# Changes to a minibinder against SpoVG

The surface that the binder covered on septation protein SpoVG, from Eubacteriales, consisted mainly of β-strands bearing nonpolar side chains, bordered by a charged loop and part of a helix. The binder, a 92-residue miniprotein, met it largely with its own strands. All structures and binding effects described here were computed, and none was measured.

Target sequence: MEITDIKLRKLFNEGPLEAIYSITFDNELALHDVKLVKKEEGYIVVMPNRRLSNGLFKDIVHPINSVFRDKISSQIVNFHKNSLSNSEITLK

Starting binder sequence: GVSPERVFEAIRAQARRAKRSPNLPNRIVALFPKRDGGAIWVPFFYDPKRNELLAFRVDGNYGSRLARIPFSSEADLRRKLREFAELIRDLQ

A model of the two together, with the target as the first chain:
Amino acid sequence: MEITDIKLRKLFNEGPLEAIYSITFDNELALHDVKLVKKEEGYIVVMPNRRLSNGLFKDIVHPINSVFRDKISSQIVNFHKNSLSNSEITLK
Amino acid sequence: GVSPERVFEAIRAQARRAKRSPNLPNRIVALFPKRDGGAIWVPFFYDPKRNELLAFRVDGNYGSRLARIPFSSEADLRRKLREFAELIRDLQ
Repeated sequence: MEITDIKLRKLFNEGPLEAIYSITFDNELALHDVKLVKKEEGYIVVMPNRRLSNGLFKDIVHPINSVFRDKISSQIVNFHKNSLSNSEITLK
Repeated sequence: GVSPERVFEAIRAQARRAKRSPNLPNRIVALFPKRDGGAIWVPFFYDPKRNELLAFRVDGNYGSRLARIPFSSEADLRRKLREFAELIRDLQ
């Protein structure tokens, strides 16, 4: 399974939330509401999630093995960093 | 609002260990014990504009949201962090 498109939906200028992305897999499946959260060094990729009745949250979609998880999270982070280093990108 | 120092102390009161970045006072990482004898490192991101904490489970560039903890006061925060710590004891 391959990421075939990464699209920035929203960029934030405050708080821990940095960006919201949409991701397309194999040109066939779109995943929305993938969040990028700024941490001390770098970012974390957070899947769409829902609040449980006990007050905790759980991912509604997630990679089921660590190899694929690391692959997709790294690809999103790298895309974001490359977009920031290219000052020609205009954000709406 | 509640200062980042007071938020850190409230988290530290419930955690086995806690630390905060010297340059990012709104970023706190704390170690919470689990009932099974293990423990989990939980990064917290404090948003002082919204008076809320976001809590995550993190592995590399991948994160899962554990909780969103909005609070109205330091006392409310301390109560909610006690509840959070109890939920973490049984986290799987």

Each variant was made from the best design so far, called the reference, and compared with it. All changes were in the binder, and the starting design was the first reference.

1. Phe56→Thr was predicted to diminish binding greatly. The phenylalanine, on the binder's fourth strand, had rested against target Val37, Ile44 and Val46, and the variant could not be placed reliably on the target. Threonine was probably too small and polar to cover this hydrophobic patch.

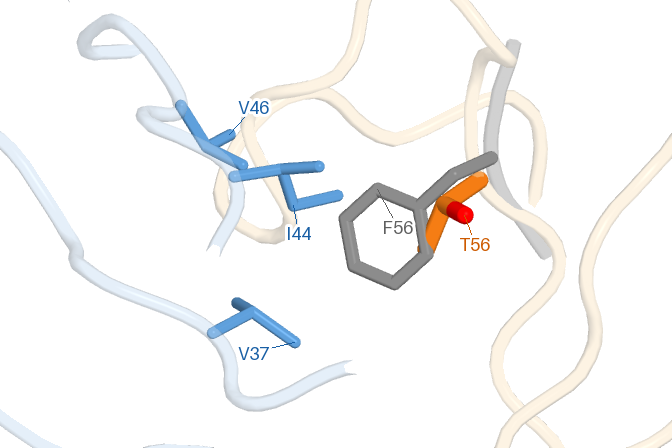
Phe56→Thr, laid onto the reference pose, with the old side chain in gray, the new one in orange, and target Val37, Ile44 and Val46 in blue. The close-ups each come from a single predicted structure, whose polar contacts are dashed; the text follows the consensus of the predictions, so the two can differ.

2. Phe56→Arg/Leu66→Thr made the design far less likely to bind, by the model. No dependable arrangement of the complex emerged. Arginine would have brought a charge to the nonpolar patch under Phe56, while Leu66, on the fifth strand, had shared a backbone hydrogen bond with target Phe57. The effects of the two changes could not be separated.

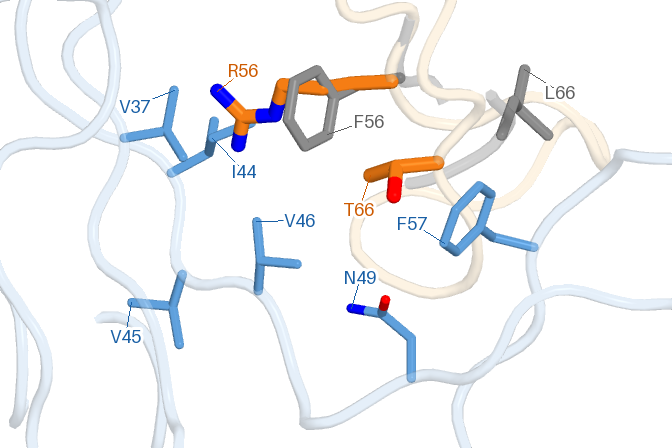
Phe56→Arg/Leu66→Thr, laid onto the reference pose, with target Val37, Ile44, Val46 and Phe57.

3. With Tyr62→Thr, predicted binding was sharply reduced. This fifth-strand tyrosine had lain against target Met47, Pro63 and Arg69 and hydrogen-bonded to target Asp59; without it, the binder's position was uncertain. Threonine kept a hydroxyl but presumably lacked the reach and broad ring face to serve those partners.

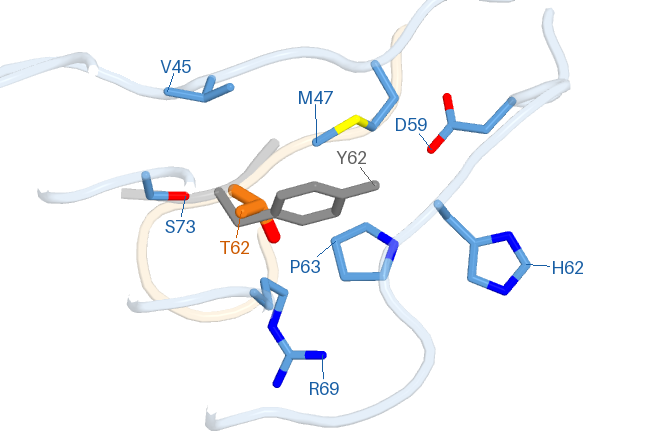
Tyr62→Thr among target Met47, Asp59, Pro63 and Arg69.

4. Leu66→Glu left the design much less likely to bind, by the model. The leucine's link to target Phe57 ran through the backbone, which glutamate could also supply, so that contact did not explain why the variant found no clear binding mode. Possibly a charge was poorly tolerated beside nonpolar residues, or it unsettled the strand.

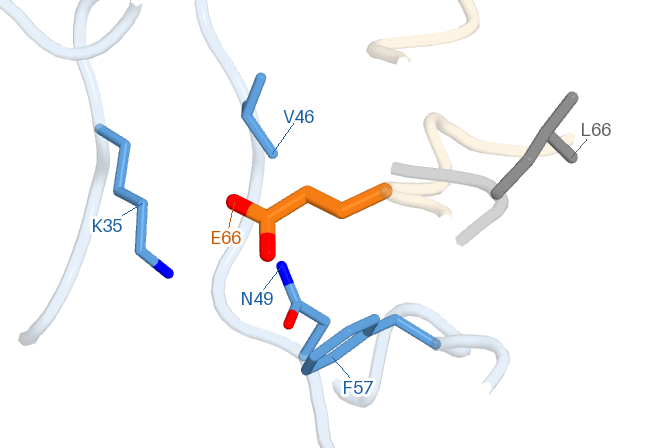
Leu66→Glu with target Lys35, Val46, Asn49 and Phe57.

5. Phe45→Val reduced predicted binding. From the third strand, the ring had spanned target Pro16, Val37, Lys38 and Lys39, whereas the variant gave no trustworthy placement. Valine was also hydrophobic, so its shorter reach or branched shape may have been the difficulty in this background. The starting design remained the reference.

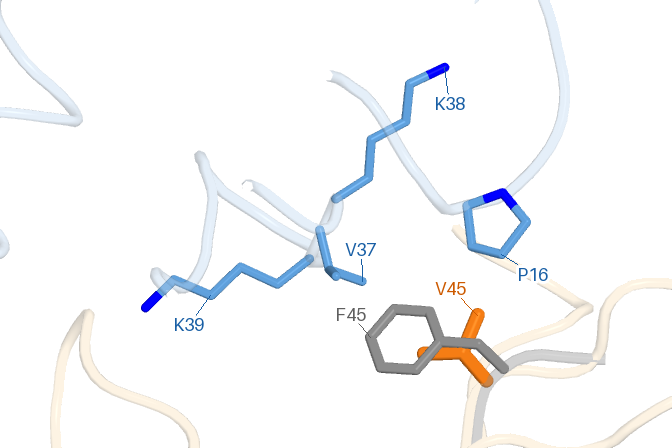
Phe45→Val beside target Pro16, Val37, Lys38 and Lys39.

6. Arg65→Phe was predicted to boost binding greatly. The arginine, on the fifth strand, had touched target Phe57 while lying near the like charge of target Lys35. Phenylalanine kept the Phe57 contact and added target Asn49; elsewhere, target Lys39 traded its contact with binder Phe45 for one with Leu24. An uncharged, hydrophobic side chain probably suited the aromatic neighbour better and avoided repulsion. This variant became the reference.

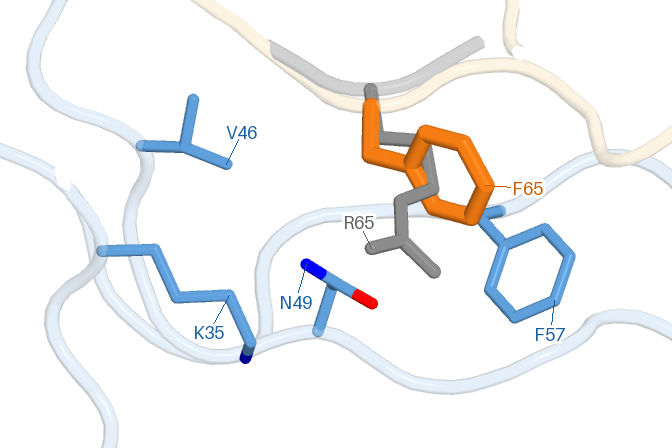
Arg65→Phe with target Lys35, Asn49 and Phe57.

7. Ser64→Arg left predicted binding essentially unchanged. The fifth-strand serine had hydrogen-bonded to target Asp59, which the arginine only grazed despite its opposite charge. Binder Pro25 gained contacts with target Lys38 and Lys39, while binder Ser21 lost its hydrogen bond to target Glu40. The serine's bond at position 64 appeared dispensable, but the change was not kept.

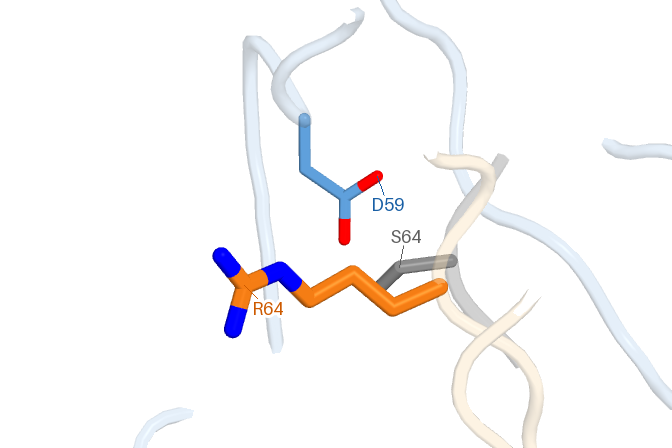
Ser64→Arg next to target Asp59.

8. After Phe65→Leu, the design was about as likely to bind as the reference, by the model. Leucine met the same target residues, Asn49 and Phe57, which suggested that this position needed nonpolar bulk more than an aromatic ring. The reference kept Phe65.

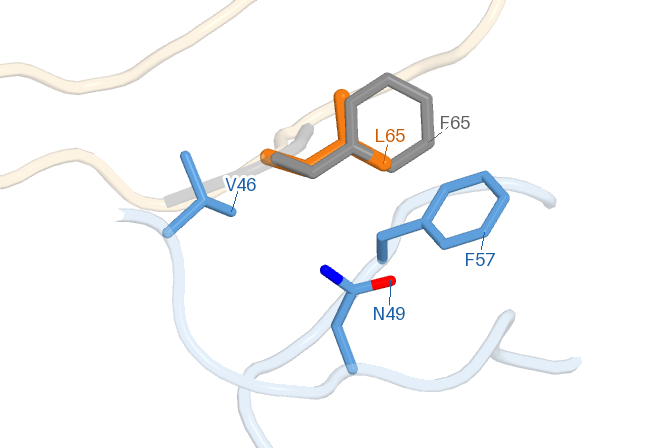
Phe65→Leu with target Val46, Asn49 and Phe57.

9. Pro43→Gln/Glu52→Gln improved predicted binding. Neither original residue had been in steady contact with the target. Afterwards Gln43, on the third strand, just brushed target Ile44, and Gln52, on the fourth, still had no lasting partner, so the contacts explained little. Replacing proline restored a backbone NH and may have regularized the strand, but neither change was tested alone. Both were carried forward.

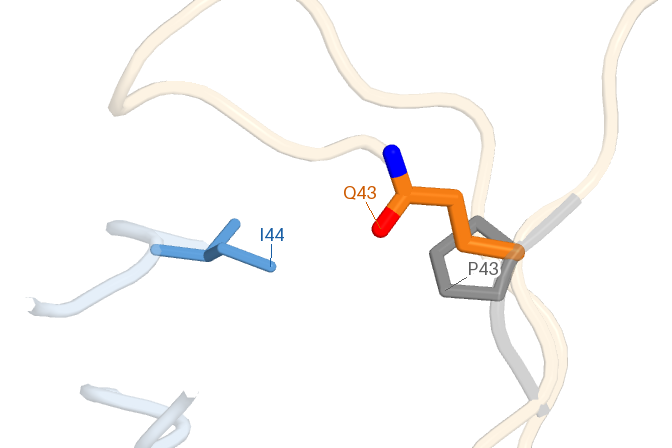
Pro43→Gln near target Ile44.

10. Ile28→Val made the design more likely to bind, by the model. Neither side chain at this second-strand position engaged the target consistently. Binder Asn61 recovered contacts with target Ser73 and Val77 that it had made in the starting design, so the effect may have been indirect, through the binder's internal packing. Val28 joined the reference.

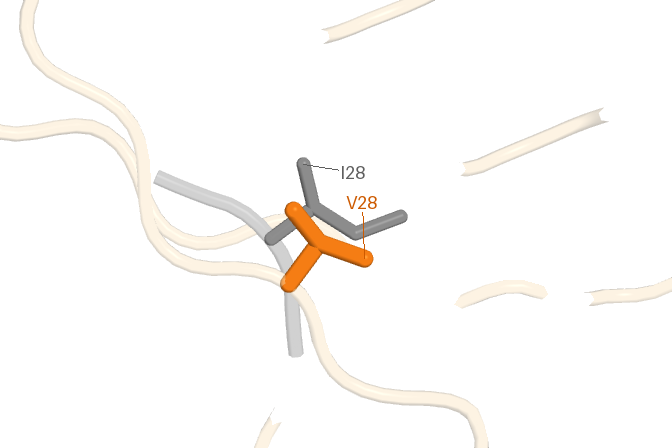
Ile28→Val, with no target residue close enough to be drawn.

11. Arg27→Gln/Phe45→Glu had little effect on predicted binding. Arg27, on the second strand, had leaned on target Lys39 and Glu40 and formed a salt bridge with the latter; glutamine instead hydrogen-bonded to the backbone of target Lys38. Glu45 retained target Pro16 but gave up Val37 and Lys38. The ring was therefore not essential here, although it was unclear whether glutamate itself, Gln27 or the earlier changes made its loss tolerable. The pair was not adopted.

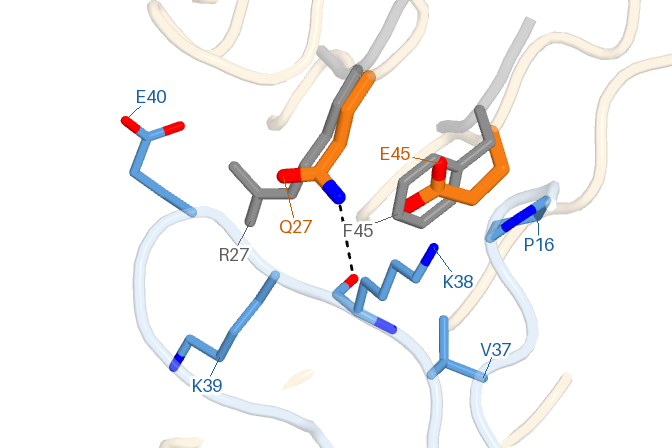
Arg27→Gln/Phe45→Glu with target Pro16, Val37, Lys38, Lys39 and Glu40.

12. With Arg27→Glu, predicted binding stayed about level. Reversing the charge replaced the salt bridge to target Glu40 with a hydrogen bond to that residue's backbone, and nearby contacts rearranged. The salt bridge seemed to contribute little, as is common for charge pairs open to water. Arg27 stayed.

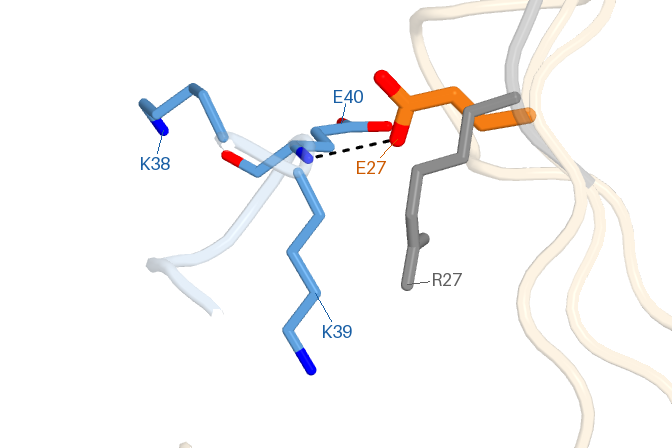
Arg27→Glu beside target Lys38, Lys39 and Glu40.

13. Pro22→His was predicted neither to boost nor to diminish binding appreciably. The loop proline had sat against target Glu40, which histidine scarcely reached. Binder Asn23 gained a hydrogen bond to the Glu40 backbone and binder Leu24 met target Lys38, suggesting that the loop had several comparable ways to settle. The reference stood.

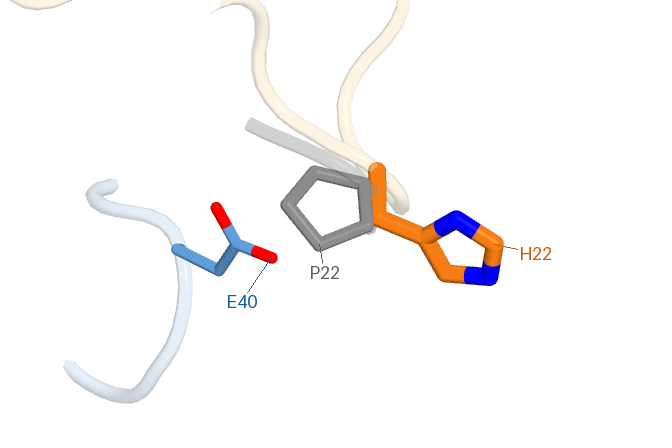
Pro22→His near target Glu40.

14. Phe65→Arg, a return to the starting residue, greatly reduced predicted binding. Arginine still touched target Asn49 and Phe57, so the local partners alone did not explain the drop, although binder Arg27, Phe45 and Asn61 lost some packing elsewhere. Taken with the tolerance for leucine, the result pointed to a cost of holding a charged group in a site suited to nonpolar ones. Phe65 was retained.

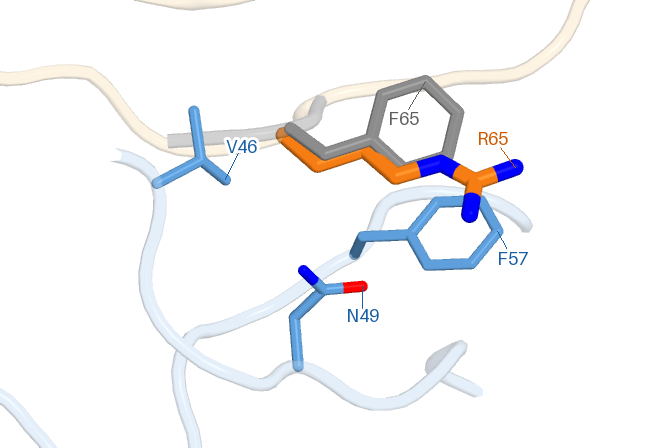
Phe65→Arg with target Val46, Asn49 and Phe57.

15. Phe56→Tyr left the design about equally likely to bind, by the model. In this reference the phenylalanine contacted target Val37 and Val46; tyrosine held both and also reached Ile44. Unlike threonine or arginine, it preserved the ring, which probably accounted for the tolerance. The change was not taken up.

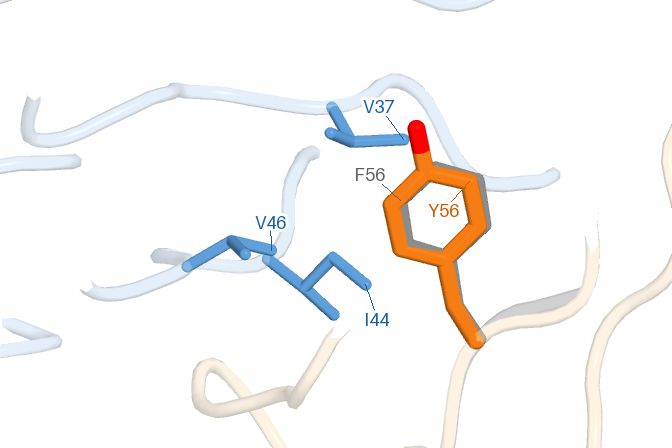
Phe56→Tyr against target Val37, Ile44 and Val46.

16. Leu24→Asn made no real difference to predicted binding. The loop leucine had rested on target Lys39, whereas asparagine made no persistent contact. Binder Gln43 picked up Lys39, so the lost packing was perhaps either minor or compensated. Leu24 remained.

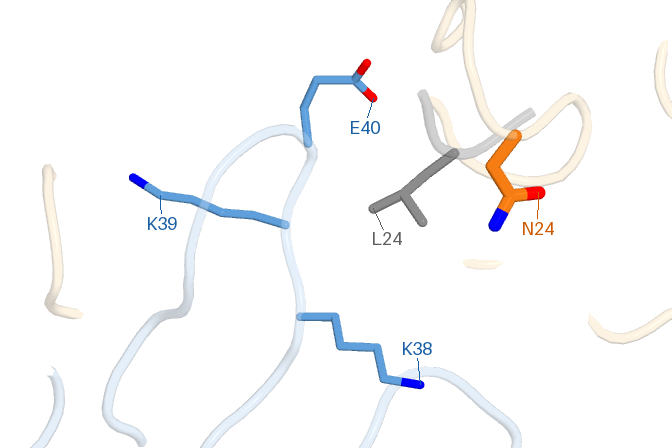
Leu24→Asn with target Lys38, Lys39 and Glu40.

The best design overall was variant 10, which carried Ile28→Val/Pro43→Gln/Glu52→Gln/Arg65→Phe. By the model it was far more likely to bind than the starting design, and its interface was predicted with confidence.

Final binder sequence: GVSPERVFEAIRAQARRAKRSPNLPNRVVALFPKRDGGAIWVQFFYDPKRNQLLAFRVDGNYGSFLARIPFSSEADLRRKLREFAELIRDLQ

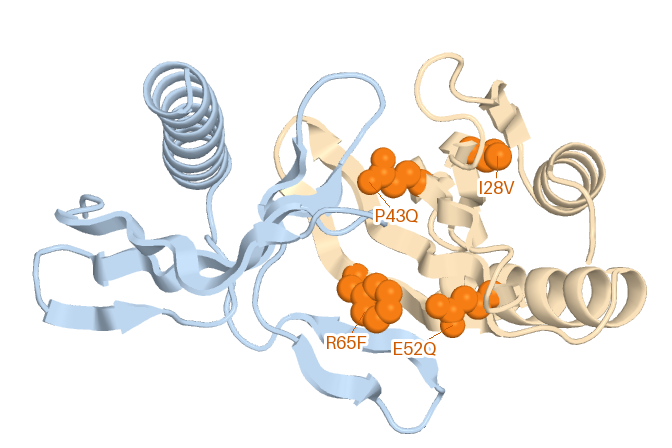
The whole final complex, with the target in pale blue, the binder in pale orange and the side chains that differ from the start as orange spheres.

Taken together, the predictions favored a binder that paired its backbone with the target's strands and covered the adjacent surface with large, uncharged side chains. In the final complex, binder Asn61 and Gly63 made backbone hydrogen bonds with target Val45, and binder Leu66 with target Phe57. Around these, the favored binder residues were an aromatic at 56, over target Val37 and Val46; tyrosine at 62, against target Met47, Asp59, Pro63 and Arg69; and phenylalanine or leucine at 65, against target Asn49 and Phe57. Val28 and the Gln43/Gln52 pair were also favored, for less evident reasons, although Gln43 hydrogen-bonded to the backbone of target Lys38 in the final model. The salt bridge from binder Asp59 to target Arg69, and the packing of binder Phe84 and Leu87 against target Leu56, went untested.

The predictions argued against threonine at binder positions 56 and 62, arginine at 65 and probably at 56, and glutamate at 66. Position 45 was less clear-cut, with valine disfavored but glutamate tolerated alongside Gln27 in a later design. Binder positions 22, 24 and 27, facing the target's charged loop, and position 64 accepted the replacements tried, so the model left the most freedom there.